A tryptophan flanked in sequence and at the binding site by charged residues stands out on the strands of the target, the single-strand DNA-binding protein of Amycolatopsis.

Target sequence: MGETVVTVIGTVVSELSRRELSSGVSVTSFWMRSTERRRDSGSGAWVDGRQLAVRVSCWRALAESVHGSLGKGDPVIVTGRLYTGDAEVGGQSRAVPELEAFAMGPNLSRCSALVRRSGPGAAGVSEAAVTRENRVAAP

The starting design was a helical minibinder of 68 residues: GESMLELLEKIKKILKENKDLNEDEFGILFFSFVFDFESENGKNLSEEQMDKLQDIIEKVWKEIKKEQ

The predicted pose of the binder on its target:
């Protein structure tokens, strides 16, 4: 109770970092940026509004799927728990906006994607073909 | 506000003072400082500007790690 659950629509702006903890748990992290679009009442044109940048993290099976499927520049939708984390870099503590994802995927309003289902029926795609076909395409 | 060159030099200085940053720590450094820069200047970098800045800073980071 008390957690903040949000859905963020934006773009991956960093390389994806994957690591495996000593427990065997996989984690993938990356930065994403979201930009609001607003209609300017004076000109009638769409302009940039408020913007948001967050560090996304995801775990276990989601971490593996995300790392194998998404990359820098991809349009994404991420749903998860939002909180302020603390990190120390250069001897200084910095507040970091964190989004621990429950789920995410490509934003199909801005791209197309080939979906490979998880489970017994998904086997048989070559590693080269999977790499090529699993990346989202820009319109 | 702060210029892009001033941001670049600020990040480079921290990298020189902290020669063993891993990938995650580098990401936090880069993006938190860029976020502060954007907030102070009231406008955001384009994707192209971000990519170029990131490329420059990553080269410095790798050079510093090589010196060890």
């Amino acid at each position: 109770m008390g957690e903040t659950v949000v859905t963020v629509i934006g773009t991956v702006v960093s390389e994806l970092s994957r690591r495996e903890l000593s427990s065997g748990v996989s984690v993938t992290s990356f930065w994403m940026r979201s930009t609001e679009r607003r209609r300017d009442s004076g000109s009638g044109a769409w302009v940039d509004g408020r913007q948001l940048a967050v560090r996304v993290s995801c775990w276990r099976a989601l971490a593996e799927s995300v790392h194998g499927s998404l990359g820098k520049g991809d349009p994404v939708i991420v749903t998860g728990r939002l909180y302020t984390g603390d990190a120390e870099v250069g001897g200084q503590s910095r507040a970091v906006p964190e989004l621990e994802a429950f789920a995410m995927g490509p934003n199909l309003s801005r791209c197309s994607a080939l979906v490979r289902r998880s489970g017994p029926g998904a086997a048989g795609v070559s590693e080269a073909a999977v790499t090529r076909e699993n990346r989202v395409a820009a319109p | 506000g702060e210029s892009m060159l001033e941001l670049l030099e600020k990040i480079k200085k921290i990298l020189k003072e902290n020669k063993d940053l891993n990938e995650d720590e580098f990401g936090i450094l880069f993006f938190s400082f860029v976020f502060d820069f954007e907030s102070e200047n009231g406008k955001n970098l384009s994707e192209e500007q971000m990519d170029k800045l990131q490329d420059i800073i990553e080269k410095v980071w790798k050079e510093i790690k090589k010196e060890q």

All structures and binding outcomes described here were computed predictions, and none was measured. Each round applied one or two mutations to the baseline, meaning the best design up to that point.

## Round 1: Glu40 to Lys

Mutating binder Glu40 to Lys left predicted affinity about the same. This position on the second helix made no steady contact with the target as either glutamate or lysine, which probably explains why reversing its charge mattered so little. The starting design remained the baseline.

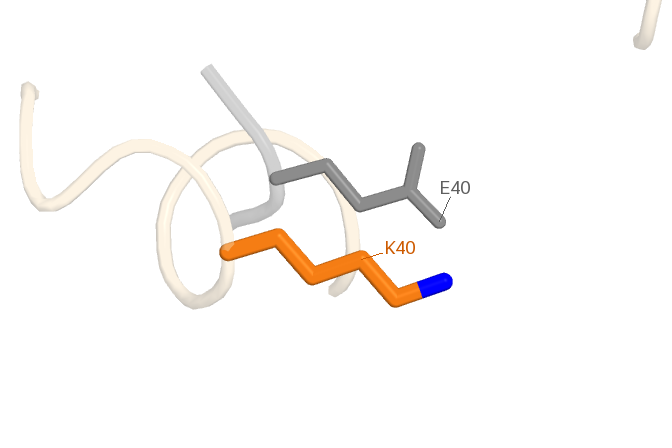
Glu40 to Lys, with the old side chain gray and the new one orange; target residues are blue in the close-ups, but none is near enough to appear here. These views use one predicted model apiece and draw its polar contacts as dashes; only those that persist from model to model count as bonds in the text.

## Round 2: Phe31 to Lys

With binder Phe31 mutated to Lys, the design was predicted to bind far more weakly. The phenylalanine, on the second helix, had rested against target Val13, Ser14 and Trp31, whereas the lysine variant could not be placed reliably on the target. A charged amine is probably a poor substitute for a ring beside valine and tryptophan, where it would lose water without gaining a partner. The mutation was dropped.

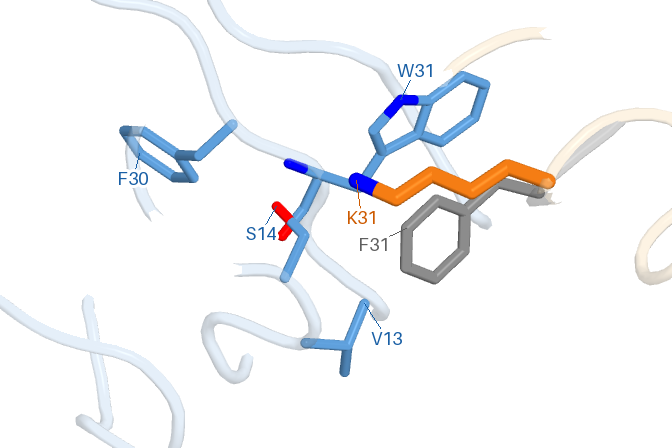
Phe31 to Lys, with the variant laid onto the earlier design's pose beside target Val13, Ser14, Phe30 and Trp31.

## Round 3: Asp24 to Phe and Asn44 to Arg

Together, binder Asp24 to Phe and Asn44 to Arg were predicted to destabilize the complex greatly. Asp24, on the second helix, had formed a salt bridge with target Arg55, and Asn44, in the following loop, had lain against target Gln51 and hydrogen-bonded to it. No dependable binding arrangement emerged for the double mutant. Phenylalanine cannot replace a salt bridge, and arginine may have fitted the loop site poorly, but this round could not separate the two effects. Neither mutation was kept.

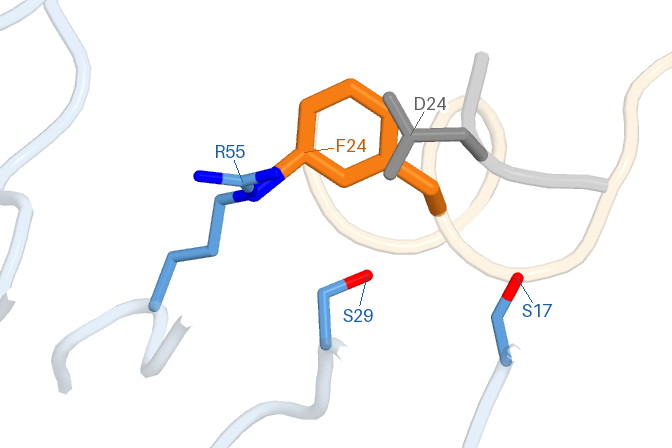
Asp24 to Phe, shown with target Ser17, Ser29 and Arg55.

## Round 4: Asp24 to Glu

Binder Asp24 to Glu made no appreciable difference to predicted affinity. The longer acid preserved the salt bridge to target Arg55 and reached target Arg19 as well. The added pairing brought no evident benefit, perhaps because ordering a more flexible side chain offset the attraction. The baseline kept its aspartate.

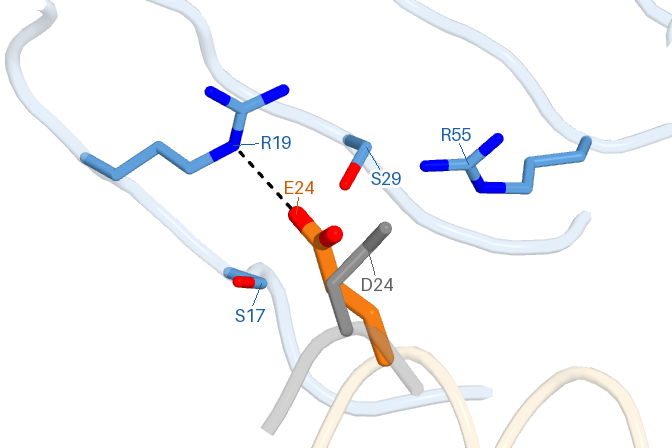
Asp24 to Glu among target Ser17, Arg19, Ser29 and Arg55.

## Round 5: Phe33 to Ile

The variant carrying binder Phe33 to Ile was predicted to bind about as tightly as the baseline. On the second helix, Phe33 had leaned on target Arg94, which isoleucine only grazed. Binder Ser32 also lost its hydrogen bond to that arginine and binder Asp36 its salt bridge, while binder Glu25 came to rest on target Val89. Either those Arg94 contacts contributed little or the new packing made up for them. The mutation was not carried forward.

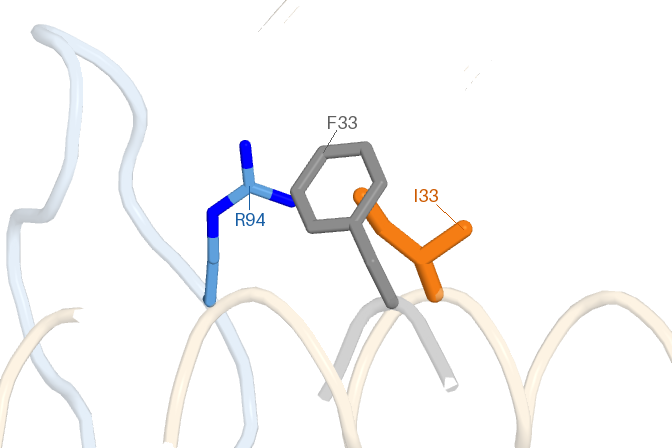
Phe33 to Ile next to target Arg94.

## Round 6: Gly27 to Phe

Predicted affinity increased when binder Gly27 was mutated to Phe. The glycine, on the second helix, had hardly reached target Trp31, but the new ring lay against both Trp31 and Ser14 of the target. It probably helped by filling vacant space beside the tryptophan with a flat, nonpolar surface, and replacing glycine may also have steadied the helix.

The binder shifted on the target as well. Its Asp24 gained a hydrogen bond to target Trp31 and packing against target Arg55, and its Glu25 met target Val89. In exchange, binder Ile28 left target Ala87, and the salt bridges from binder Asp36 to target Arg94 and from binder Glu38 to target Arg33 disappeared. This variant became the baseline.

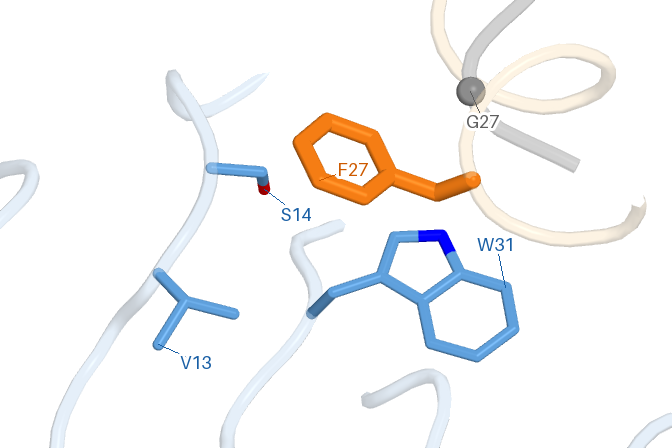
Gly27 to Phe, shown with target Val13, Ser14 and Trp31.

## Round 7: Glu25 to Trp and Phe31 to Val

Combining binder Glu25 to Trp with Phe31 to Val caused a large decrease in predicted affinity. Trp25 kept the glutamate's contact with target Val89 and added target Glu88. Further along the second helix, Phe31 had covered target Val13, Trp31 and Ala53, whereas valine merely brushed Ala53. Binder Ile28 also lost its packing against target Arg94, and binder Asn44 its hydrogen bond to the backbone of target Gly49. The lost aromatic packing is a plausible cause, but so is a bulky tryptophan disturbing how the helix sat. Both mutations were discarded.

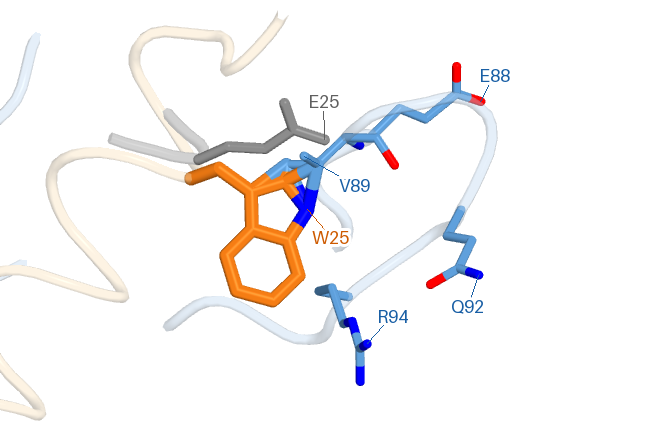
Glu25 to Trp, with the old binder laid onto the new pose near target Glu88, Val89, Gln92 and Arg94.

## Round 8: Ile14 to Ala

Binder Ile14 to Ala was predicted to destabilize the complex. Neither side chain at this first-helix position had a steady contact with the target, so the interface contacts did not explain the result. One possibility is that isoleucine supported the packing of the binder's own helices. Ile14 was retained.

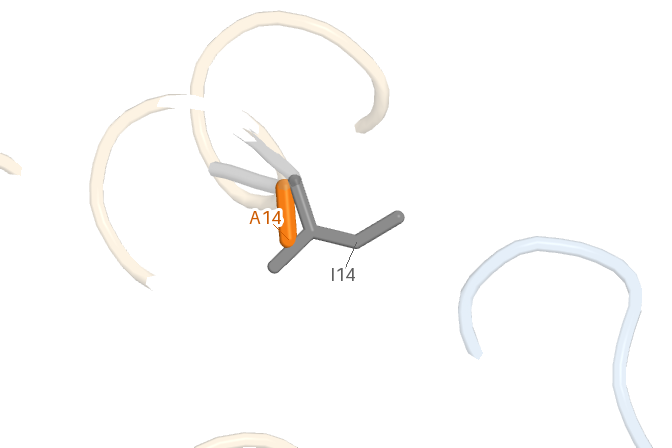
Ile14 to Ala, with no target residue close enough to be drawn.

## Round 9: Phe31 to Val and Asn44 to Leu

Predicted affinity held roughly level with binder Phe31 to Val and Asn44 to Leu. This time valine stayed against target Trp31 and Ala53, giving up only Val13. In the loop, leucine exchanged the asparagine's hydrogen bond to the backbone of target Gly49 for packing against target Gly49 and Arg50.

Valine at binder position 31 was therefore tolerable in at least one setting. Trp25 may have done much of the damage in round 7, or Leu44 may have compensated for a real loss here. The baseline was unchanged.

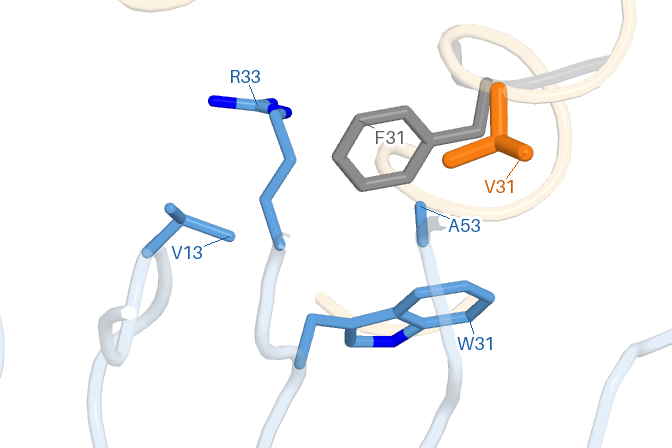
Phe31 to Val, shown with target Val13, Trp31, Arg33 and Ala53.

## Round 10: Ser46 to Asn

Mutating binder Ser46 to Asn was predicted neither to stabilize nor to destabilize the complex appreciably. The loop serine had only skimmed target Asp48 and Gln51, and asparagine made fuller contact with Asp48. Contact between polar groups may earn little when water serves them about as well. Serine stayed in the baseline.

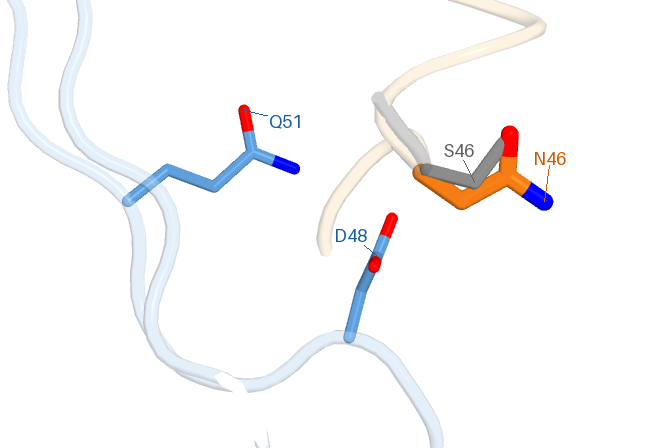
Ser46 to Asn beside target Asp48 and Gln51.

## Round 11: Asp24 to Ile

Binder Asp24 to Ile gave a design predicted to bind much more weakly. Aspartate had hydrogen-bonded to target Trp31 while lying against target Arg55 in a salt bridge. With isoleucine, the binder's position on the target became uncertain. A hydrocarbon side chain can accept a hydrogen bond from neither the tryptophan nor the arginine, which suggests that this spot needed a polar partner. It also made Phe24 a plausible contributor to the loss in round 3. The mutation was rejected.

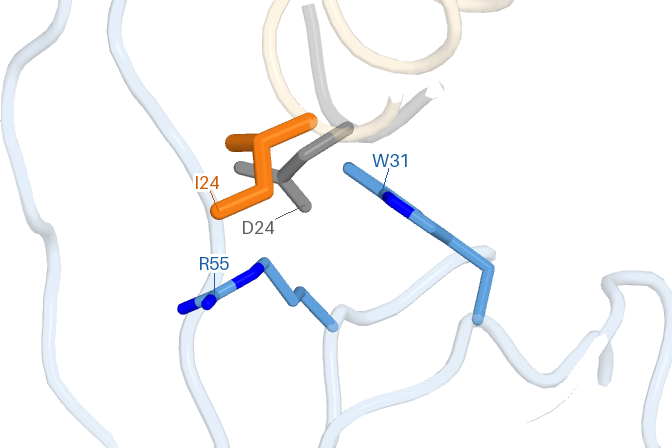
Asp24 to Ile next to target Trp31 and Arg55.

## Round 12: Ser46 to Glu

There was little change in predicted affinity from binder Ser46 to Glu. Like serine, glutamate made only glancing contact with target Asp48 and Gln51. An acid near Asp48 might have been repelled, but the contact was apparently too loose for that to matter. The mutation was not adopted.

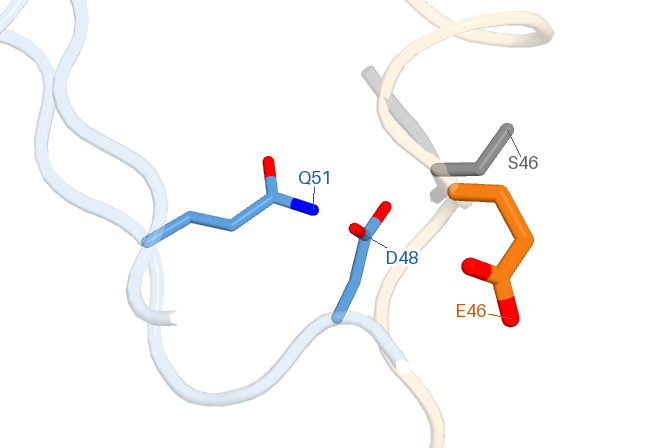
Ser46 to Glu, shown with target Asp48 and Gln51.

## Round 13: Glu38 to Met and Asn44 to Tyr

The pair of binder mutations Glu38 to Met and Asn44 to Tyr was predicted to stabilize the complex. On the second helix, Glu38 had been at the fringe of target Gln51, and methionine had no lasting target contact. In the loop, tyrosine gave up the hydrogen bond to the backbone of target Gly49 and lay against target Gly49 and Arg50. Binder Phe35 also gained packing against target Gln51 and Leu52.

A broad ring suits the open backbone of a glycine and the long side chain of an arginine, so Tyr44 may have contributed. However, leucine had reached the same residues in round 9 without a net gain, and Met38 could have acted indirectly, so the credit belonged to the pair. Both mutations joined Phe27 in the new baseline.

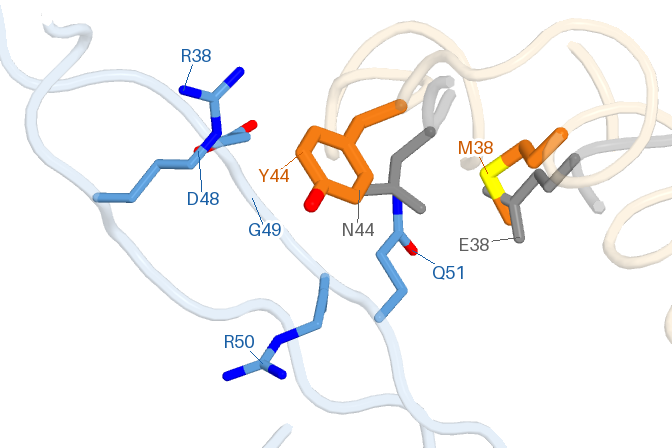
Asn44 to Tyr and Glu38 to Met, shown with target Arg38, Asp48, Gly49, Arg50 and Gln51.

## Round 14: Met4 to Ile and Asp24 to Asn

With binder Met4 to Ile and Asp24 to Asn, predicted binding was about as tight as before. Position 4, on the first helix, had no steady target contact in either form. Asn24 lost the salt bridge but hydrogen-bonded to target Trp31 and Arg55 and stayed against the arginine, suggesting that a neutral acceptor could stand in for the acid. Neither mutation was carried forward.

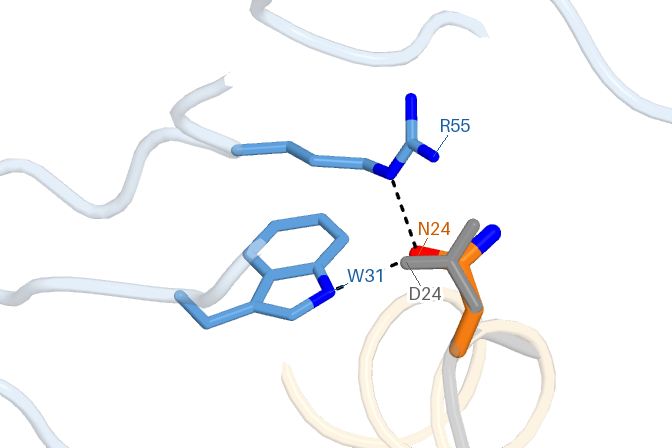
Asp24 to Asn beside target Trp31 and Arg55.

## Round 15: Glu25 to Gly

Mutating binder Glu25 to Gly left predicted affinity essentially where it was. Glutamate had rested on target Val89, and glycine retained only a trace of that contact. This second-helix side chain thus seemed to add little, perhaps because binder Ile28 and Leu29 also covered the valine. The baseline kept Glu25.

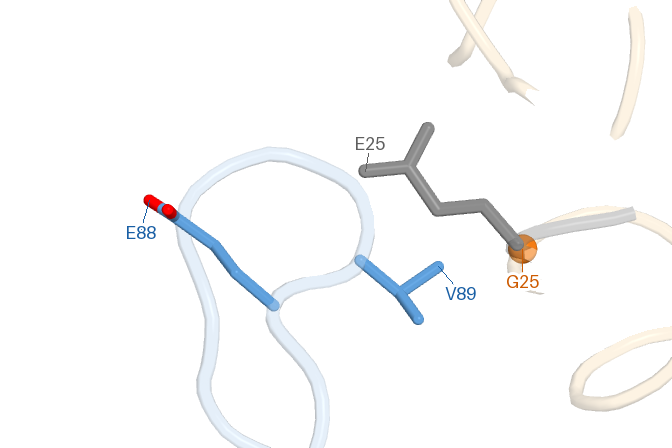
Glu25 to Gly near target Glu88 and Val89.

## Round 16: Asp24 to Asn

On its own, binder Asp24 to Asn roughly matched the baseline in predicted affinity. The amide again kept the hydrogen bond to target Trp31 and the packing against target Arg55, and replaced the salt bridge with a hydrogen bond. Set beside the isoleucine result, this implied that hydrogen bonding mattered more here than a full negative charge. Aspartate was retained.

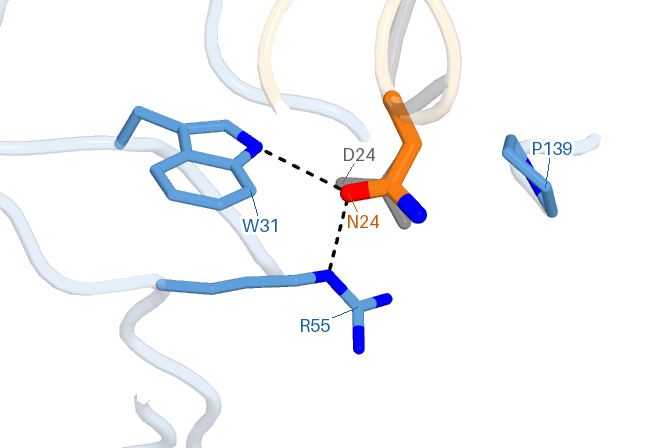
Asp24 to Asn, shown with target Trp31, Arg55 and Pro139.

## The final design

The best design overall came from round 13 and carried Gly27 to Phe, Glu38 to Met and Asn44 to Tyr. It was predicted to bind far more tightly than the starting design, and its interface was modelled with confidence.

Final sequence: GESMLELLEKIKKILKENKDLNEDEFFILFFSFVFDFMSENGKYLSEEQMDKLQDIIEKVWKEIKKEQ

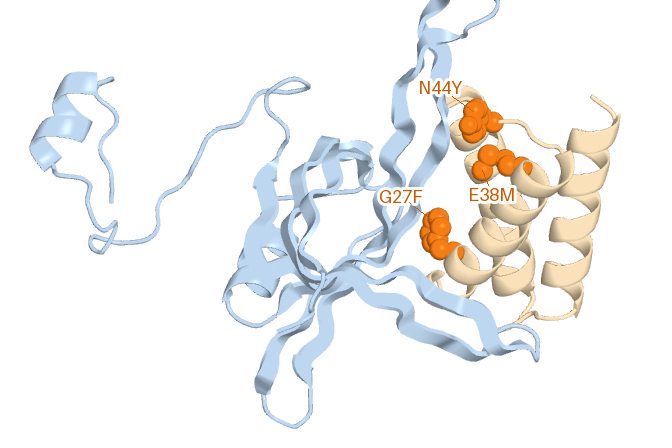
The whole final complex, with the target pale blue, the binder pale orange and the side chains that differ from the start as orange spheres.

## What this target wants from a binder

The predictions favored a second helix that met target Trp31 with both nonpolar packing and a hydrogen bond. Binder Phe27, Ile28 and Phe31 supplied the packing, and phenylalanine was preferred to glycine at position 27. Binder position 24 called for a hydrogen-bond acceptor facing target Trp31 and Arg55. Aspartate and asparagine served about equally, as had glutamate in the starting design.

Further along, the predictions favored binder Met38 and Tyr44 together, with the tyrosine against target Gly49 and Arg50 and binder Phe35 against target Gln51, Leu52 and Ala53. The third helix added salt bridges from binder Asp51 to target Arg33 and from binder Glu58 to target Lys72, although no mutation tested their worth. The substitutions tried at binder positions 33, 40 and 46 made little difference, as did removing the side chain at 25.

On the binder, the predictions argued against lysine at position 31, a purely hydrophobic side chain at 24, and trimming Ile14 to alanine despite its lack of steady target contact. Valine at 31 warranted caution, since it was tolerated alongside Leu44 but gave a large predicted loss alongside Trp25.